Engineer: The target is a MoaD/ThiS family protein from Pedobacter, with this sequence: MKIKMYAVLKDYFPNTLEIASDIKAISELQKVLEDQNPSAKAILKLSRFAVDDAFVSLDFALKGGETISVIPPSSGG

The starting minibinder is: MKKEEKLKLLDEYEDEVLKYVKENGYSEDEIEYYSALFRIFRRNIINPEKSVFTRKQFQDILEEFFESEENKELRKILKPFFKFLRLLD

This is the structural model for those sequences.
Amino acid sequence: MKIKMYAVLKDYFPNTLEIASDIKAISELQKVLEDQNPSAKAILKLSRFAVDDAFVSLDFALKGGETISVIPPSSGG
Amino acid sequence: MKKEEKLKLLDEYEDEVLKYVKENGYSEDEIEYYSALFRIFRRNIINPEKSVFTRKQFQDILEEFFESEENKELRKILKPFFKFLRLLD
Repeated sequence: MKIKMYAVLKDYFPNTLEIASDIKAISELQKVLEDQNPSAKAILKLSRFAVDDAFVSLDFALKGGETISVIPPSSGG
Repeated sequence: MKKEEKLKLLDEYEDEVLKYVKENGYSEDEIEYYSALFRIFRRNIINPEKSVFTRKQFQDILEEFFESEENKELRKILKPFFKFLRLLD
């Protein structure tokens, strides 16, 4: 699956990240991202996930091959 | 409000937001961020059955835009748009 990072998240992760497709839910993806960069844990907990431009809950089931956007809260400056 | 009218209104507010952010020195990353939000809002209007964009989630996003003094003008631009969306639920 392909992960797109937006705004401040680009300070913690590459703009686009590819992750193995055996992640079964958005909550597992969130944990994987937190483990890859623990400094992002707080902002990831406040972030929203969109699958194909639709916001989804953390229990959303992943099939593999999706494009997932990680949308942080607005910081404004 | 009909779907077509919602989409026209979204286009008008998107144009205002993107103009404001470009004119006020926002980064390309921030411009990309707001553009993604408008794509998500558009998807929710076109195909609401394929999106989990609840009224609560929409209101939370709106409140985030209004929390910072530096987002005061964006908050002002978006507030009427979000009011119209709430009135249609």

Analyst: All structures and outcomes here are computed predictions, and none has been confirmed by experiment.

Engineer: In which direction do the binder replacements F65Y and R75K push binding?

Analyst: Upward, by prediction, so this mutant becomes the current lead. In helix 3, F65 only grazes target S74, whereas Y65 lies against target R48, F55 and I71 and hydrogen-bonds to the I71 backbone. Binder N71 loses its bond to target S74. Position 75, in helix 4, stays off the interface, so the added hydroxyl is the likelier cause, though it is not isolated.

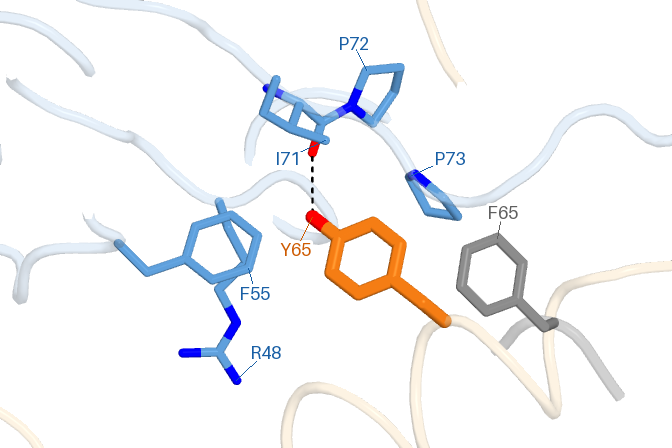
F65Y near target R48, F55 and I71, with the old binder overlaid on the new pose, the old side chain gray, the new one orange and target residues blue. Only one of the repeated predictions is pictured each time, with dashes for its possible hydrogen bonds; the description keeps to bonds found in a majority of the models.

Engineer: Is Y26F tolerated without loss of affinity?

Analyst: Yes, with predicted affinity about the same. Neither ring at this binder loop position keeps contact with the target, so the hydroxyl appears dispensable. The current lead keeps Y26.

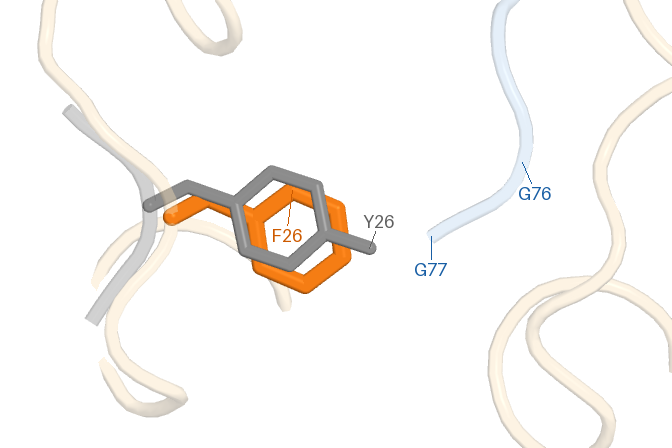
Y26F with target G76 and G77.

Engineer: Does the mutant with V21A, Y26F and N71D bind more tightly than the current lead?

Analyst: No, modelled binding is essentially unchanged. Binder position 21 in helix 1 and loop positions 26 and 71 make no lasting target contact before or after, which may explain the indifference. None is carried forward.

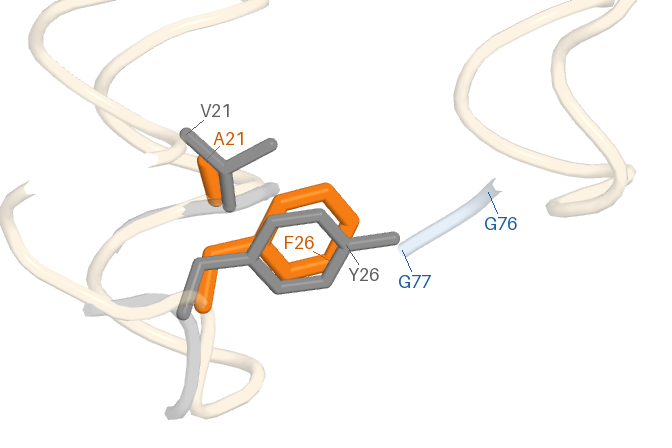
Y26F and V21A with target G76 and G77.

Engineer: Which way do Y33W and F53L move binding?

Analyst: Neither way in the prediction, so the current lead stands. In helix 2, W33 keeps the tyrosine's contacts with target A7, I71, P72 and S74 and adds P73. It retains the hydrogen bond to the P72 backbone but drops that to S74. In the binder loop, L53 holds target F55 and V56 but loses S57, while binder E30 gains a bond to target S75. Gains and losses may cancel.

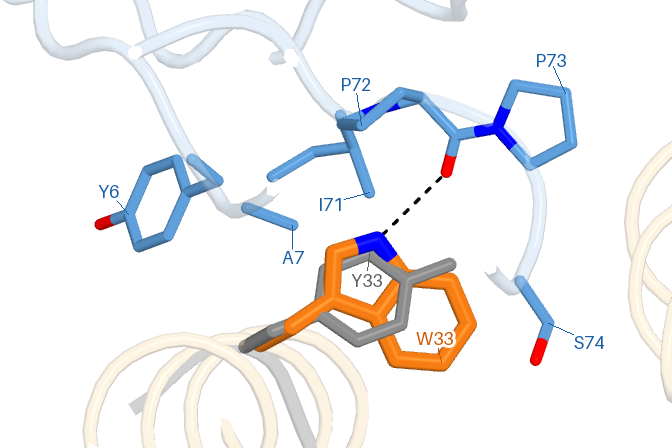
Y33W beside target A7, I71, P72, P73 and S74.

Engineer: Can the binder take Y33F with F53L and keep its affinity?

Analyst: No, predicted affinity falls, and the pair is dropped. F33 touches target Y6, A7, I71 and P72, but its ring cannot donate hydrogen bonds to the P72 and S74 backbone. Binder L53 reaches only target F55. This mutant differs from the previous one only at position 33, so tryptophan outperforms phenylalanine here, plausibly through its larger ring and NH donor.

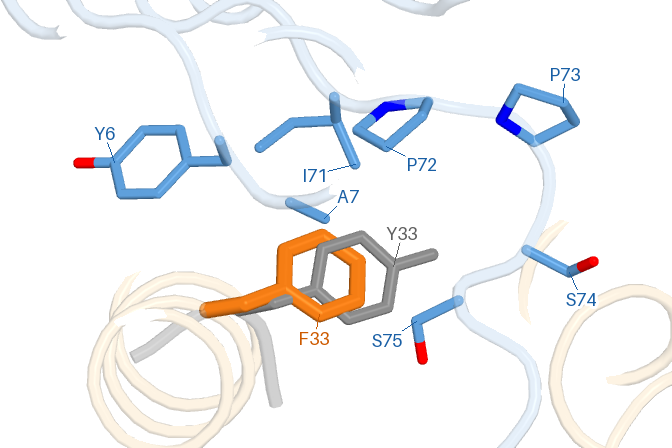
Y33F beside target Y6, A7, I71 and P72.

Engineer: Do K2N, Y33W and K50A give tighter binding than the current lead?

Analyst: Yes, binding is predicted to tighten, and all three are kept. Compared with tyrosine, W33 trades packing against target P72 for P73, and hydrogen-bonds to the backbone of P72 but no longer S74. Binder Y65 gains a bond to the target R48 backbone. Loop positions 2 and 50 stay off the target, although removing lysines lowers the binder's positive charge. No single replacement can take the credit.

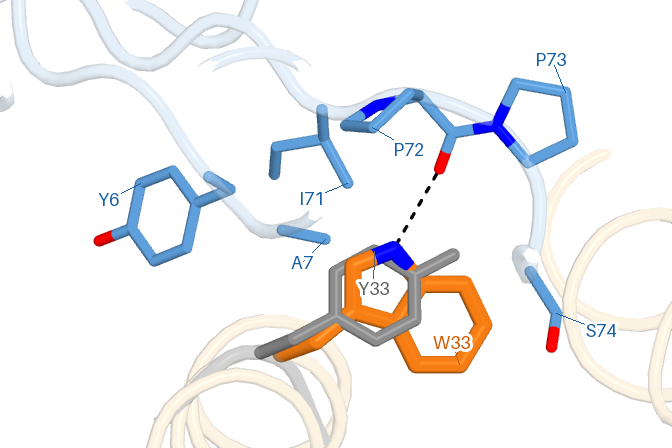
Y33W with target A7, I71, P72, P73 and S74.

Engineer: Where do S51G and F53L send binding?

Analyst: Downward, as modelled, so neither stays. Binder loop position 51, previously out of contact, now brushes target A54 and F55. L53 keeps target F55 but gives up V56 and S57, and binder Y65 loses its bond to the target R48 backbone. New packing of binder W33 against target P72, and binder I40 against target I71, apparently fails to compensate.

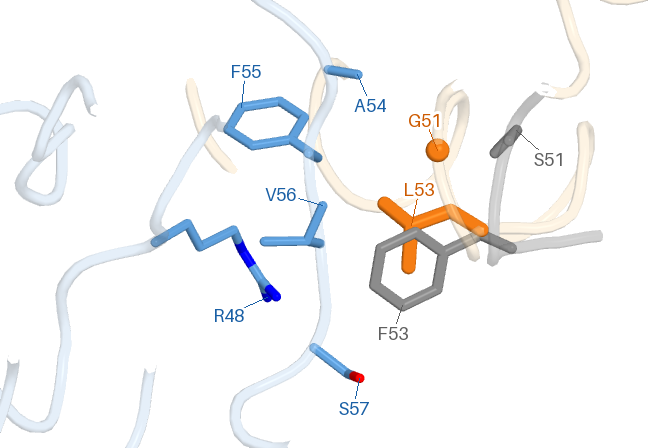
F53L and S51G near target A54, F55, V56 and S57.

Engineer: Are Y65E and E70D tolerated?

Analyst: No, a large loss of affinity is predicted. E65 hydrogen-bonds to target S74, but the tyrosine's packing against R48, F55, I71 and P73 disappears, along with its backbone bonds. Binder S68 loses its bond to target S74, and loop residue D70 merely skims target G76 and G77. Putting a charged group in place of a well-packed ring is probably the main cost. The current lead stays.

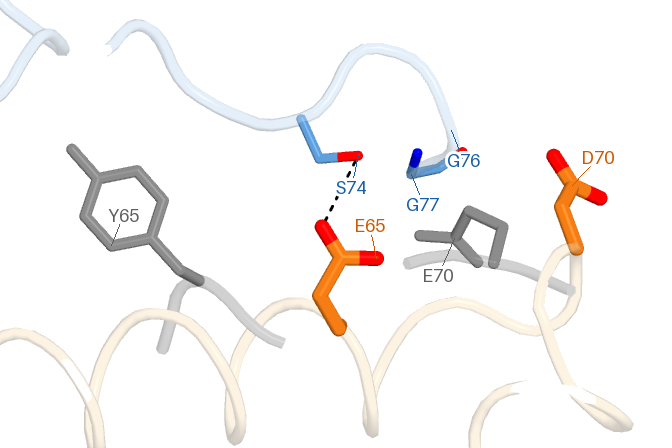
Y65E and E70D with target S74, G76 and G77, the old binder overlaid on the new pose.

Engineer: Does S51G alone bind more tightly than the current lead?

Analyst: No, computed binding is far weaker, so serine remains. Although S51 has no lasting target contact and G51 only grazes target F55 and V56, the effects spread. Binder Y65 loses target F55 and its R48 backbone bond, and binder S68 loses its bond to target S74, despite new packing by binder W33, L37 and I40. Glycine may loosen a loop that positions the interface. The contacts do not clearly explain the milder loss alongside F53L.

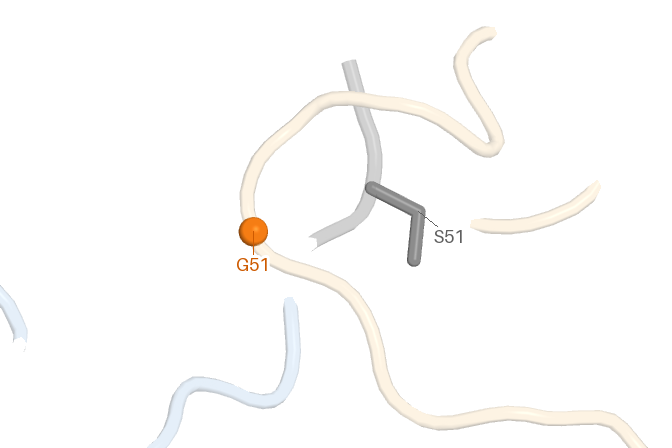
S51G, with no target residue near enough to draw.

Engineer: In which direction do A36N and F53I push binding?

Analyst: Steeply downward in the prediction, and both are discarded. In the current lead, A36 in helix 2 sits against target Y6, and binder F53 covers target F55, V56 and S57. Asparagine might crowd the first site, and branched isoleucine might fit the second poorly. The mutant cannot be placed reliably on the target, so its contacts are unknown.

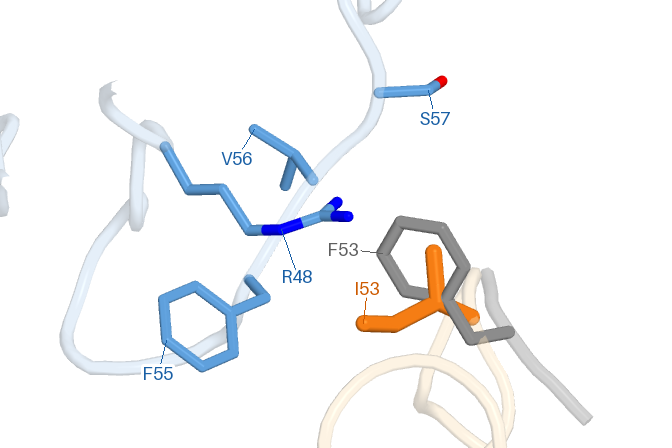
F53I overlaid on the earlier design's pose, near target R48, F55, V56 and S57.

Engineer: Does affinity survive E49N, L85A and D89Q intact?

Analyst: No, it is expected to fall, so the current lead holds. Binder loop positions 49 and 89 and helix 4 position 85 have no persistent target contact in either form. Binder W33 gains target P72, while binder Y65 loses its bond to the target R48 backbone. The effect looks indirect, and the contacts do not identify the responsible replacement.

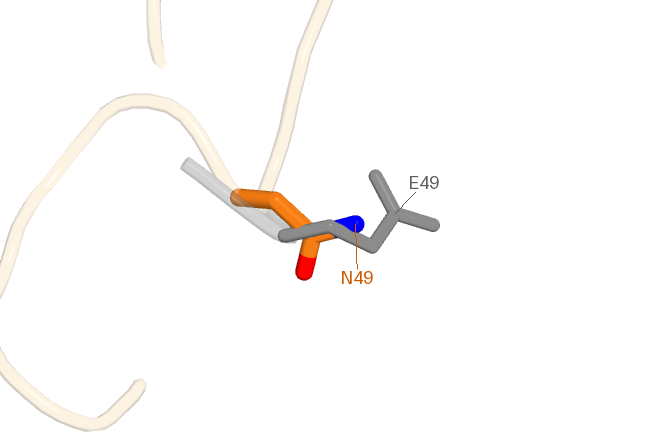
E49N, with no target residue close enough to show.

Engineer: Does combining V52E, L62Q and E70Q tighten binding?

Analyst: No, predicted binding is much weaker, and the set is dropped. Loop residue E52 keeps valine's contact with target V56, adds F60, and hydrogen-bonds to F55 and S57. Binder Q70 newly bonds to target G76. However, Q62 in helix 3 loses leucine's light touch on target F55, binder W33 loses target P73, and binder S68 loses its bond to target S74. The new polar contacts may not repay the cost of shedding water.

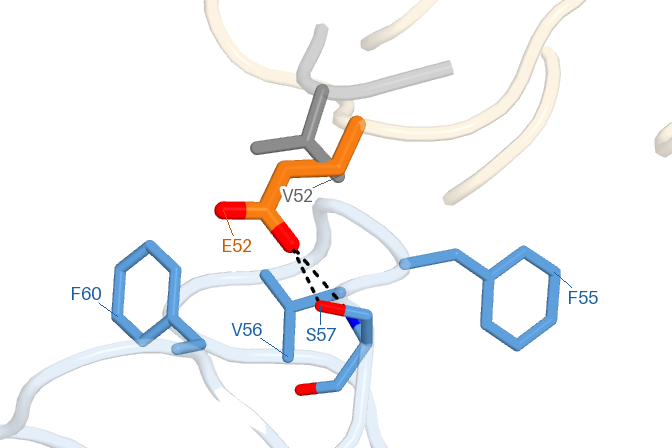
V52E beside target F55, V56, S57 and F60.

Engineer: Which way does E69D move binding?

Analyst: Upward, as computed, making this mutant the current lead. In a binder loop, E69 lightly touches target S74 and G77, while D69 brushes only S74. Aspartate keeps the negative charge on a shorter, less flexible side chain, but these faint contacts do not explain the gain.

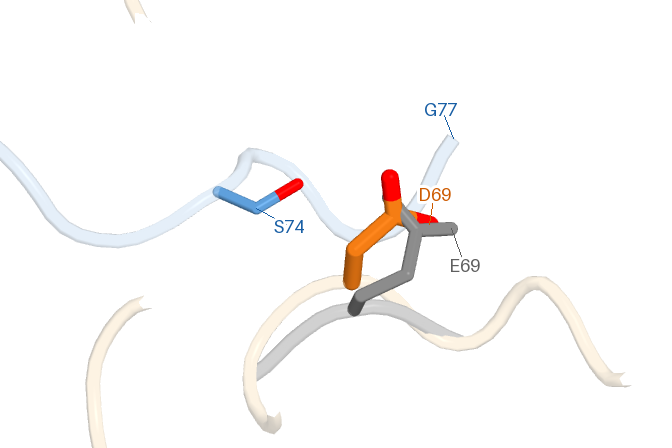
E69D near target S74 and G77.

Engineer: Are N47E, F53L and F66Y accepted without loss of affinity?

Analyst: No, modelled affinity drops sharply, and none is kept. Binder positions 47, in a loop, and 66, in helix 3, stay off the target. L53 retains target F55 but loses V56. The decline comes despite new contacts, including a salt bridge from binder E64 to target R48. Losing the ring at 53 may contribute, though an earlier mutant containing F53L was neutral.

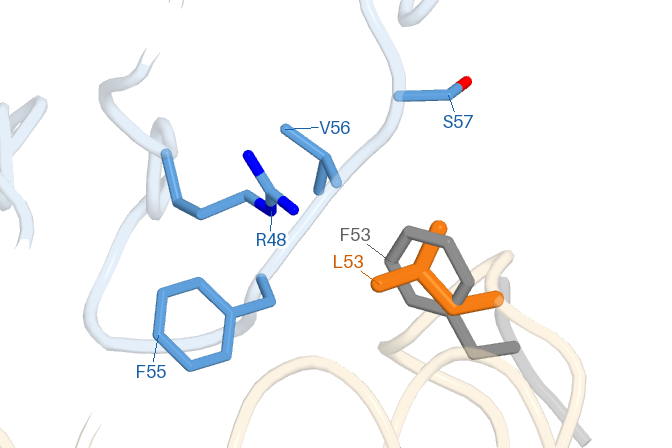
F53L near target R48, F55, V56 and S57.

Engineer: Does the mutant with I40L, L62G and D69A hold the target more tightly?

Analyst: No, it is predicted to bind far more weakly and is set aside. No dependable bound arrangement emerges. In the current lead, I40 in helix 2 rests against target A50, D53 and F55, while binder L62 and D69 graze target F55 and S74 respectively. Leucine's different branching could spoil the fit, or glycine could destabilize helix 3, but the effects cannot be separated.

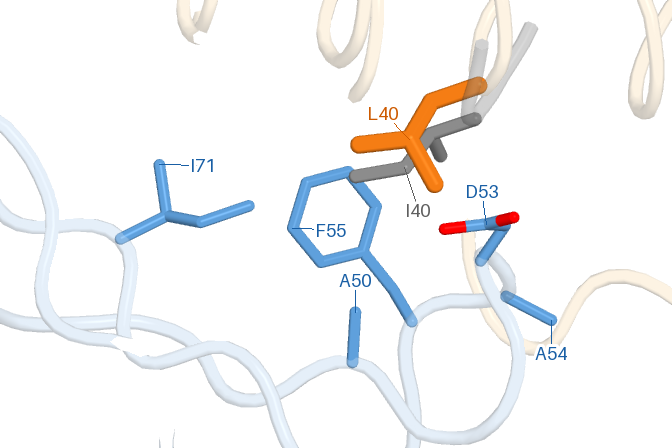
I40L with target A50, D53, F55 and I71.

Engineer: Where do F53L and L85A take binding?

Analyst: Far downward, by prediction, leaving the current lead in place. L53 again keeps target F55 and loses V56, while binder R39 gains packing against target D53. Binder position 85 remains off the interface. Both mutants containing L85A fare worse, so that leucine might support the fold, but neither isolates it.

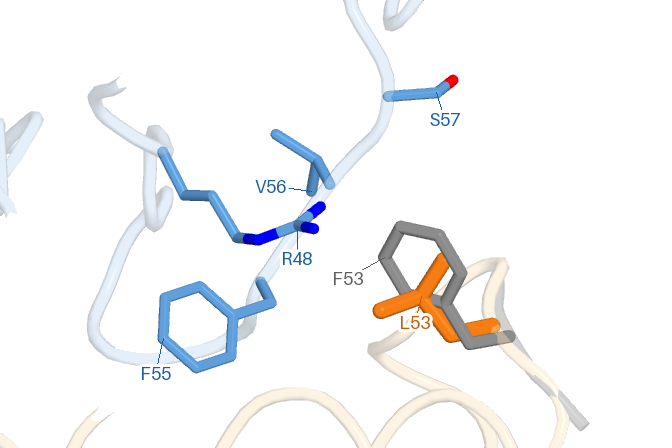
F53L beside target F55, V56 and S57.

Engineer: Is D69N tolerated?

Analyst: No, predicted affinity declines, so D69 stays. Asparagine loses the light contact with target S74. Because it is similar in size but neutral, the result suggests that the negative charge matters, although no salt bridge is seen.

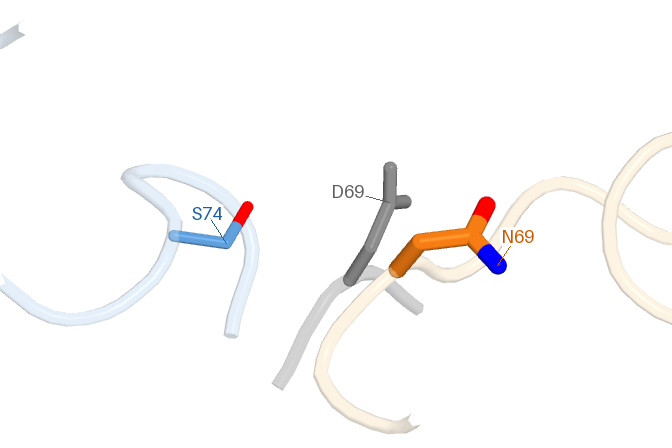
D69N near target S74.

Engineer: Which design comes out best overall?

Analyst: The one carrying K2N, Y33W, K50A, F65Y, E69D and R75K. It is predicted to bind far better than the start, with a confidently modelled interface: MNKEEKLKLLDEYEDEVLKYVKENGYSEDEIEWYSALFRIFRRNIINPEASVFTRKQFQDILEEYFESDENKELKKILKPFFKFLRLLD

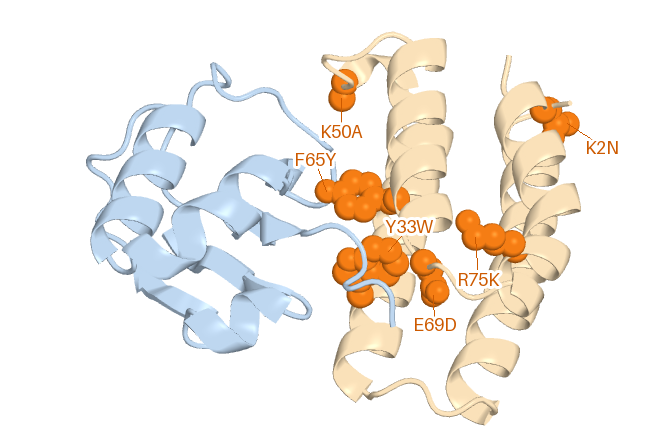
The final complex, with the target pale blue, the binder pale orange and side chains that differ from the start as orange spheres.

Engineer: What does this target want from a binder?

Analyst: The predictions favor aromatic side chains that also donate hydrogen bonds to the target backbone. Binder Y65 lies against target R48, F55, I71 and P73 and bonds to R48 and I71. Binder W33 covers target A7, I71, P73 and S74 and bonds to P72.

They also favor hydrophobic cover for target F55 and V56, supplied by binder I40, V52, F53, F58 and I61, with small A36 against target Y6. Binder D29 and E32 pair with target K10, binder R39 with target D53, and binder S68 bonds to target S74, though these positions were never varied. At binder position 69, aspartate is preferred to glutamate or asparagine.

The clearest thing to avoid is glycine at binder position 51. Combined replacements also argue against glutamate at 65, phenylalanine at 33 and giving up the ring at 53. Added hydrogen bonds or salt bridges do not ensure better predicted binding when existing packing is lost.